The starting design was a 73-residue minibinder set against the RCK C-terminal domain of MG323, an uncharacterized protein from Mycoplasma genitalium.

Target sequence: HGLENEIINLGNEIIFIRSAVNNKAFFNKRLEEINFRQNTDANIISIMRSNKTVVFPLGPNTEIQPGDIITAVCQQKSLNKYLNYINP

Starting design: SDDYPIDFSDFTEEQLEIIVKAIILFYKEAGLSLDEAAKSLEKVLKTAKNKDEKKAAKIVKKLIKKVVDEINA

Predicted structure:
Amino acid sequence: HGLENEIINLGNEIIFIRSAVNNKAFFNKRLEEINFRQNTDANIISIMRSNKTVVFPLGPNTEIQPGDIITAVCQQKSLNKYLNYINP
Amino acid sequence: SDDYPIDFSDFTEEQLEIIVKAIILFYKEAGLSLDEAAKSLEKVLKTAKNKDEKKAAKIVKKLIKKVVDEINA
């Protein structure tokens, strides 16, 4: 069992999440194009590429690629919205 | 359009301190020195576009210094 999402509760309603990207609709899309924040209410901190290169800081033109692991932060109330979007 | 980079304006200062600490520790885990981690997060603050984002950015800049000092203690 590899975990698809690693979820850490940091207190004060703040959740830190690491997620493998399995939604094919994201592949090769710019962050600006997928409306990630609007659809999840989460903020992406960084992306780790499949070759282990970590991308930060992120910009609107940063692309999501197959094999990416996203690190994000959200409020606890948004966790289910995030999970439903990243892993439909 | 999206809120990239990170939009800090939706959080209380108490929440922002938690978020800043988590981000700095994450950057250190990724291989950055504490100074490099702080500078990387400060770079994100330069993308603040509106009044609320710029106000939050000033708070986060203060919190970066606070968090760095606490980690070095």

The binder's first helix laid I18, I19, A22, I23 and F26 across target strands bearing L10, I14, F16 and I45. Its N-terminal loop ran past target L31, R37 and N43, while its Y27, L32 and S40 gathered around target F56. All structures and binding outcomes described here were computed, and none came from an assay.

Binder mutation L32→V was evaluated for its effect on binding, and the prediction was neutral. The loop leucine had rested against target F56, whereas the shorter valine found no lasting partner. That contact appeared dispensable, and the starting sequence remained the working design.

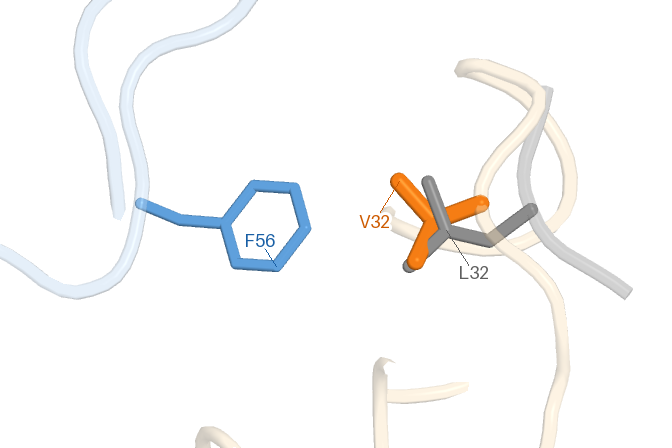
L32→V beside target F56, with the old side chain in gray, the new one in orange and the target in blue. Here and below, any dashes link polar atoms that lie close in one sampled model; the discussion ignores those that don't recur across predictions.

With D2→N, the binder was predicted to hold the target about as firmly. Aspartate had touched target N35 and hydrogen-bonded to the backbone of F36, while asparagine only grazed target P60. The tip of the loop seemed to contribute little, and D2 stayed.

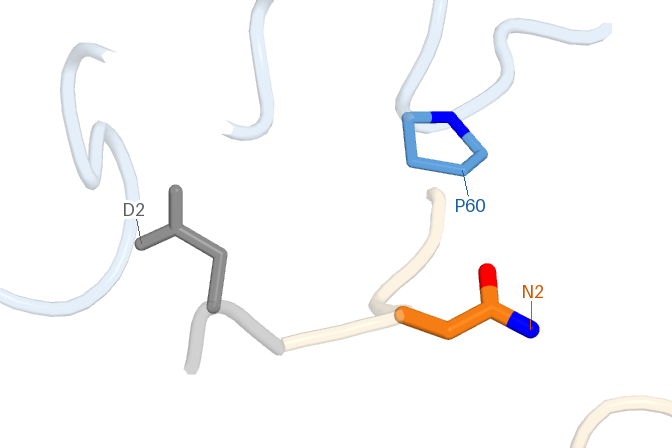
D2→N near target P60, with the old binder overlaid on the new pose.

For the Y4→F variant, the computed verdict was inconsequential. Tyrosine had lain against target L31, F36, I44 and G59 and hydrogen-bonded to the backbone of R37. Phenylalanine, lacking the hydroxyl, settled against target L58, G59 and P60 instead, apparently an even trade. It was not adopted.

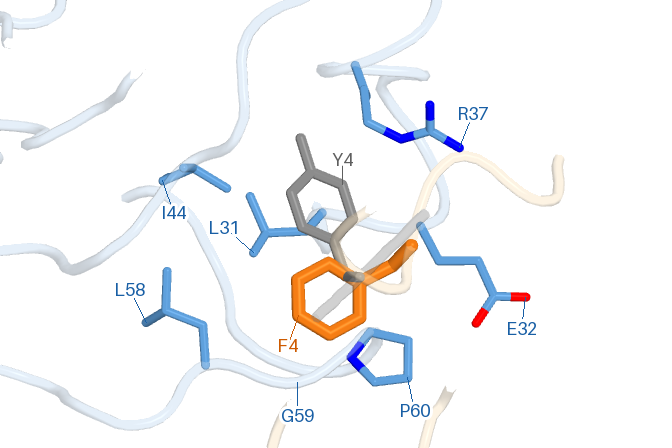
Y4→F among target L31, R37, I44, L58, G59 and P60.

F11→Y was assessed next, and the prediction was favorable. In the loop before the first helix, both rings contacted target I14 and Q75, so the contacts did not explain the gain. A hydroxyl may have suited the partly polar surroundings. Y11 entered the working design.

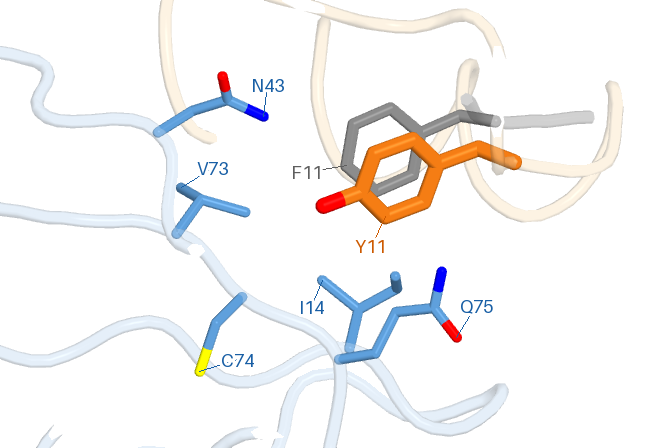
F11→Y with target I14, N43, V73, C74 and Q75.

With Y4→W, the modelled binder held the target less firmly. In the working design, Y4 now nestled among target L31, I44, L58, G59 and P60, with a main-chain hydrogen bond to L58. Tryptophan made only a backbone hydrogen bond to target R37, and binder F26 lost touch with target I45. The indole was probably too large for a site that accepted either single ring, and Y4 stayed.

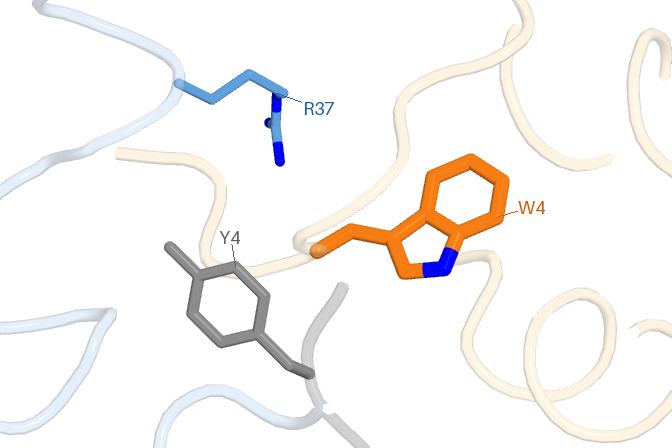
Y4→W near target R37, with the old binder overlaid on the new pose.

The computed verdict on A22→M was detrimental. From the first helix, alanine had touched target F16, and methionine reached L10 as well, but the salt bridge between binder E29 and target R18 disappeared. The extra bulk may have disturbed the seating of the helix. Alanine was retained.

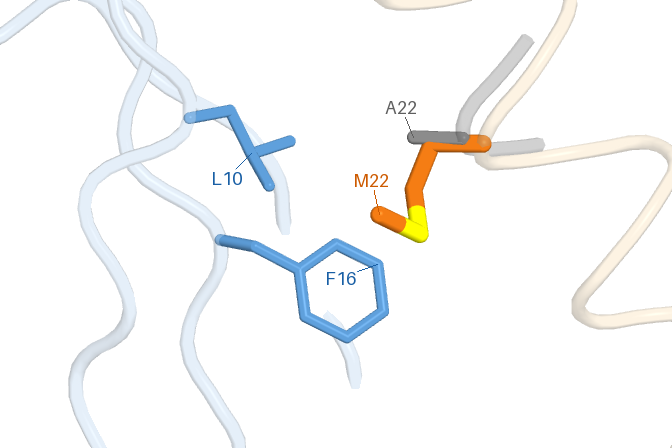
A22→M with target L10 and F16.

When D7→Q was evaluated, the prediction was unfavorable. Both loop residues leaned on target R37 and hydrogen-bonded through their backbone to N43. Binder P5 even gained a main-chain bond to target I44, and binder D10 a salt bridge to target R37. Removing the charge at position 7 possibly outweighed these gains, though the contacts did not establish this. D7 stayed.

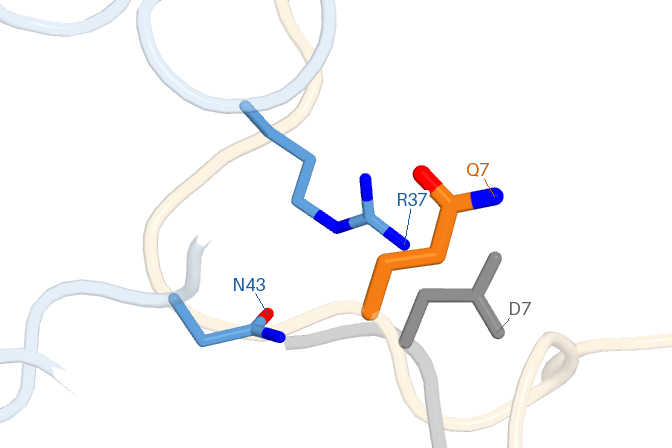
D7→Q with target R37 and N43.

Carrying I6→Q, the binder was expected to grip the target about as well as before. Glutamine preserved the loop's contact with target N43 and added a hydrogen bond to the backbone of I44. That bond may only have repaid the cost of stripping water from the amide. The mutation was not kept.

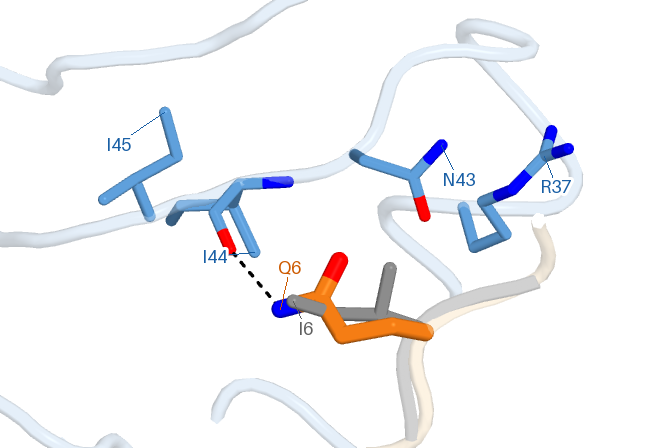
I6→Q with target R37, N43, I44 and I45.

The E29→Y variant was judged detrimental in the prediction. Glutamate, late in the first helix, had formed a salt bridge with target R18, while the uncharged tyrosine made no persistent contact. Binder Y4 also left target L31 and gained a backbone bond to target R37. The lost charge pair was the simplest explanation, and E29 remained.

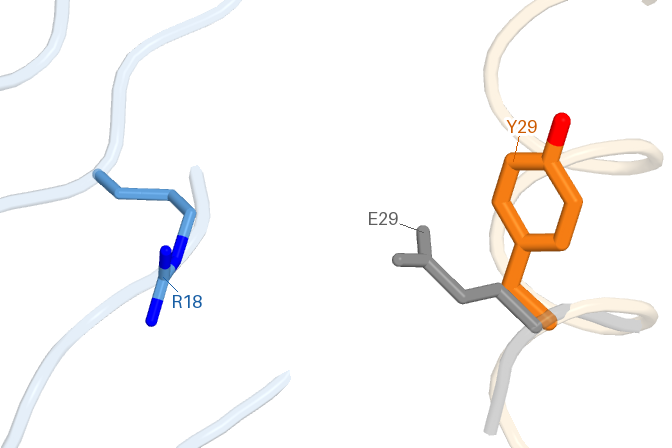
E29→Y beside target R18.

A30→N was examined for its effect on binding, and the computed call was favorable. Alanine, at the end of the first helix, had touched only target F56, whereas asparagine reached V54 too, although binder Y27 lost contact with target I45. A modestly longer side chain plausibly covered more of this hydrophobic edge while leaving its amide accessible to water. N30 joined Y11 in the working design.

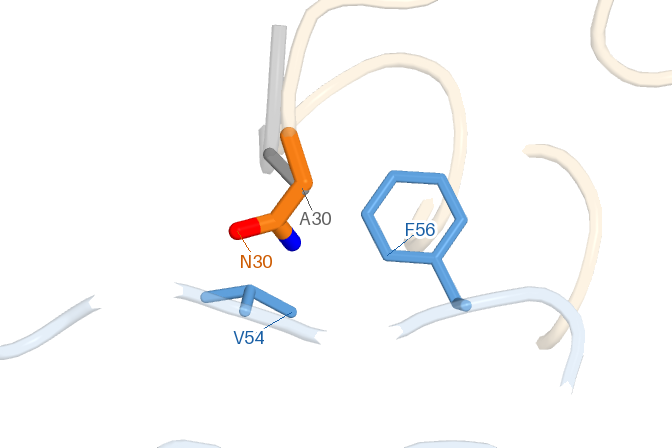
A30→N with target V54 and F56.

With E53→Q, the predicted hold on the target weakened. Neither residue, in the binder's third helix, made steady contact with the target. The main-chain bond between binder Y4 and target L58 was lost, but nothing local explained why. The mutation was discarded.

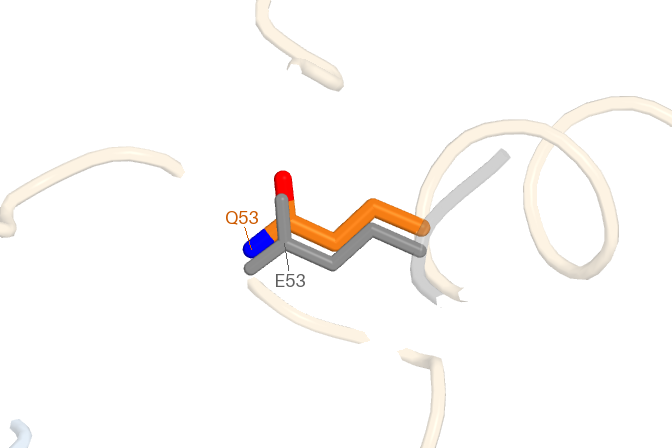
E53→Q, with no target residue near enough to be drawn.

For Q15→V, the computed verdict was strongly detrimental. Early in the first helix, glutamine had touched target I14 and hydrogen-bonded to the backbone of N12. Valine kept only the I14 contact. Binder A22 gained target L10, but binder I18 lost target I14, and binder D10 lost its backbone bond to target Q75. The amide probably anchored this end of the helix, which a short, nonpolar side chain could not do. Q15 stayed.

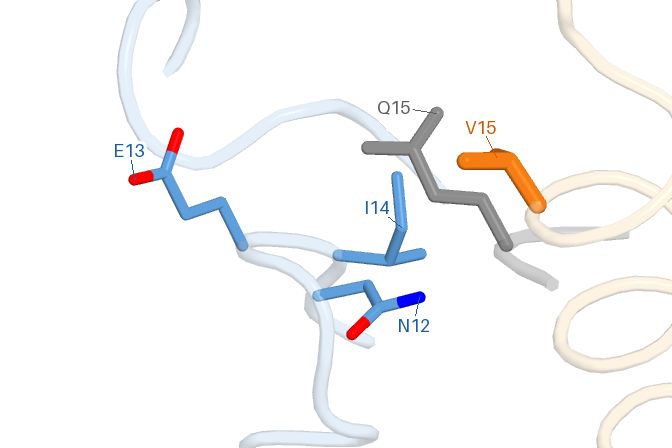
Q15→V with target N12, E13 and I14.

Evaluation of F26→S returned an unfavorable prediction. From the first helix, the ring had spanned target F16, I45, S46 and T71, of which serine reached only F16. The binder's loop also shifted, with Y4 leaving target L31 and L58 as binder P5 engaged target I44 and L58. Serine presumably left the hydrophobic patch poorly covered, and it was rejected.

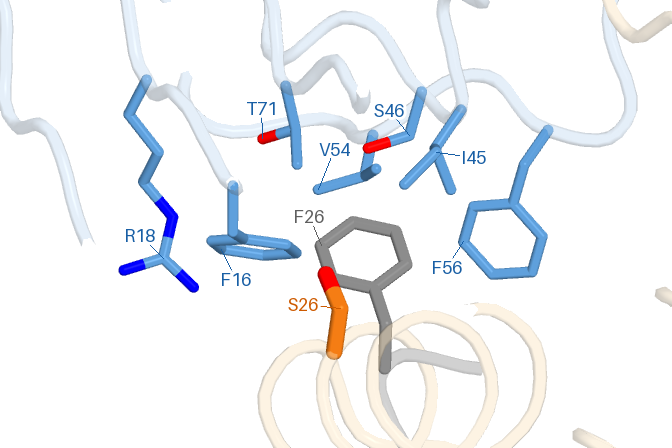
F26→S among target F16, I45, S46 and T71.

With Y11→S, the binder was predicted to hold the target far less firmly. The ring had rested on target I14 and Q75, but serine merely brushed Q75. Binder Y4 also withdrew from target L58 and G59, and a new hydrogen bond from binder Q15 to target Q75 did not compensate. A hydroxyl without the aromatic ring was apparently insufficient, and Y11 remained.

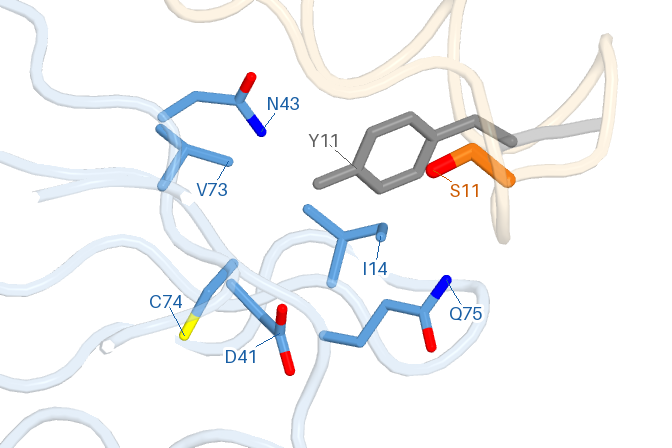
Y11→S with target I14, N43, V73 and Q75.

The modelled verdict on D7→T was detrimental. Threonine preserved the contacts with target R37 and N43. Elsewhere, binder Y4 lost target L58 and G59, while binder P5 engaged target I44 and L58 and binder Y11 bonded to target N43. Two uncharged replacements had now fared worse, suggesting a preference for negative charge near target R37. D7 was kept.

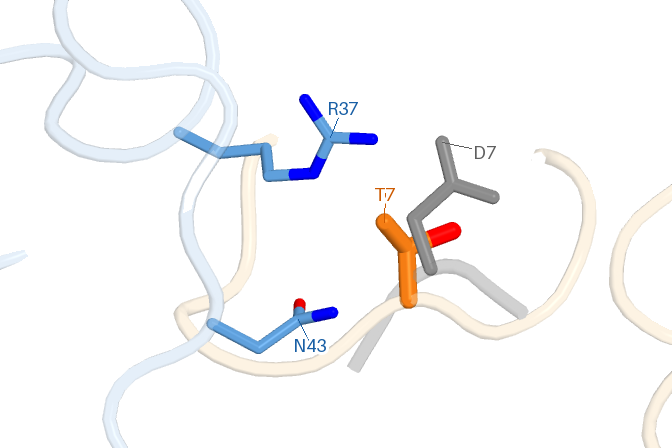
D7→T with target R37 and N43.

F26→D was evaluated for its effect on binding, and the computed call was unfavorable. Aspartate formed a salt bridge with target R18, hydrogen-bonded to S46 and still touched I45, but gave up the ring's contacts with F16 and T71. Binder Y27 gained a bond to the backbone of target I45, while binder I19 lost target V73. The new polar bonds apparently did not repay the lost hydrophobic cover, and F26 stayed.

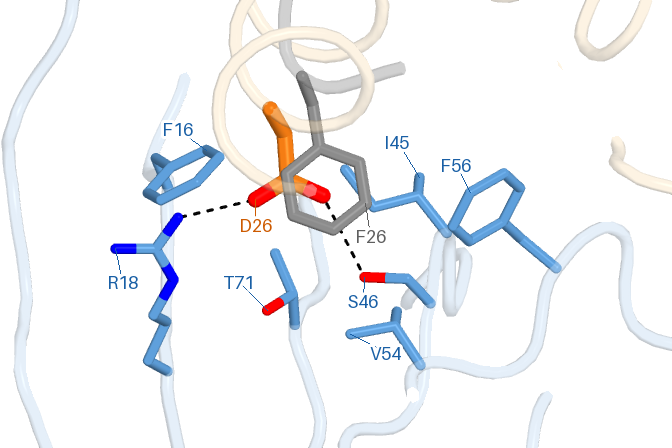
F26→D among target F16, R18, I45, S46 and T71.

With P5→Q, the binder's predicted grip on the target loosened. Proline had no steady target partner, while glutamine made a backbone hydrogen bond to target R37. However, neighboring binder Y4 lost its main-chain bond to target L58. Proline restricts backbone motion and may have helped shape the loop. It stayed in place.

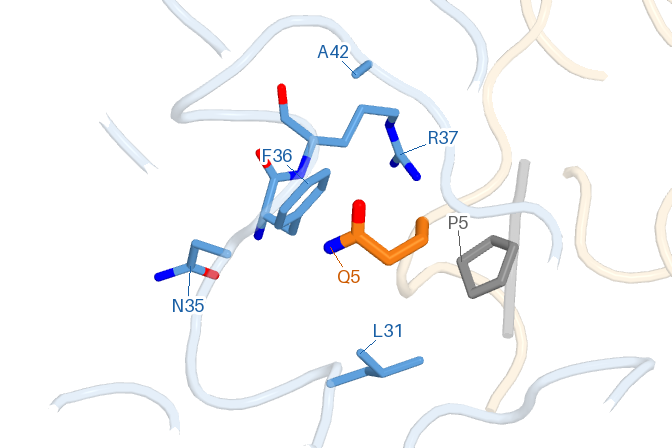
P5→Q near target L31, N35, F36, R37 and A42, with the old binder overlaid on the new pose.

For the F26→L variant, the computed verdict was detrimental. Leucine kept the contacts with target F16, I45 and T71 but lost S46, and binder Y4 again left target L31 and L58 as binder P5 moved in. Hydrophobic character alone did not seem to replace a broad, flat ring, which serine and aspartate had also lacked. F26 was retained.

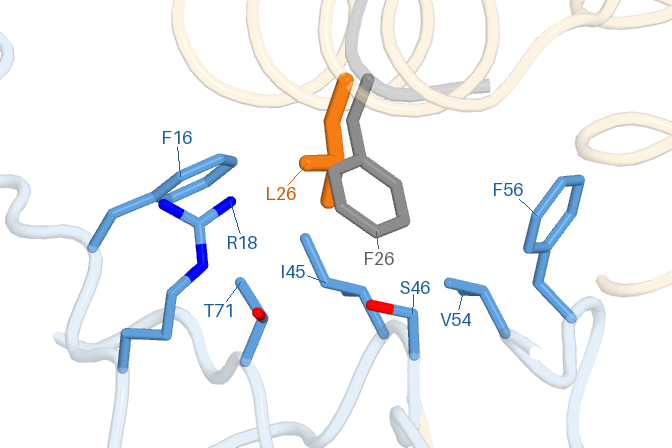
F26→L among target F16, I45, S46 and T71.

I18→V was assessed, and its predicted effect was favorable. In the first helix, isoleucine had touched target L10, N12 and I14, and valine kept L10 and I14. Binder Q15 now lay against target N12, binder Y11 hydrogen-bonded to target N43, and binder F26 reached target F56. Trimming one carbon may have let the helix settle more closely. V18 was kept.

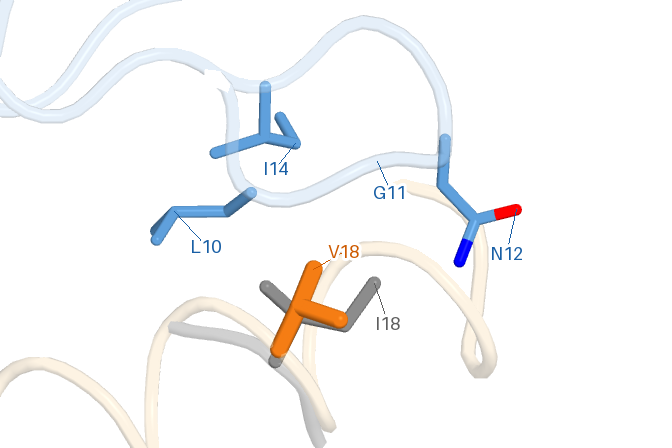
I18→V with target L10, G11, N12 and I14.

The best design combined F11→Y, A30→N and I18→V. It was predicted to bind far better than the start, with a confidently modelled interface.

Final design: SDDYPIDFSDYTEEQLEVIVKAIILFYKENGLSLDEAAKSLEKVLKTAKNKDEKKAAKIVKKLIKKVVDEINA

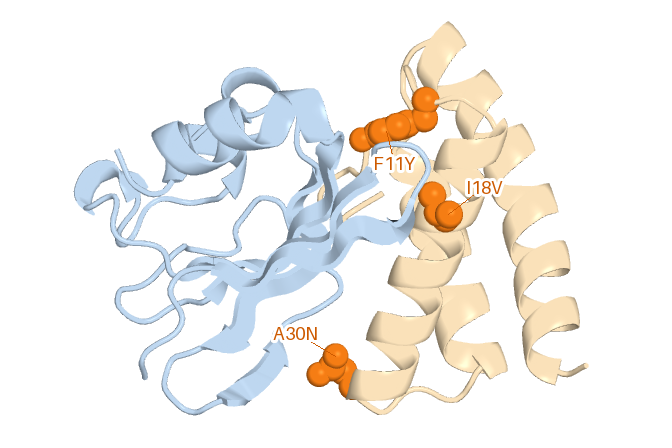
The final complex, with the target in pale blue, the binder in pale orange and the side chains changed from the start as orange spheres.

The predictions favored a binder helix that covered the target's hydrophobic strands with closely sized side chains: valine at 18, alanine at 22 and an aromatic ring at 26, alongside I19 and I23. At its ends, they favored Q15 bonding to the backbone of target N12 and N30 reaching target V54 and F56. In the binder's loop, they preferred tyrosine at 11, a single aromatic ring at 4, proline at 5 and aspartate at 7, near target R37. Binder E29 and E53 were also better left alone, although neither made a steady contact in the final model, while positions 2, 6 and 32 tolerated the changes tried.

The largest predicted losses followed removal of the binder's ring at 11 or its amide at 15. The predictions also disfavored extra bulk at 4 or 22 and smaller or polar replacements at 26, even when these brought new contacts.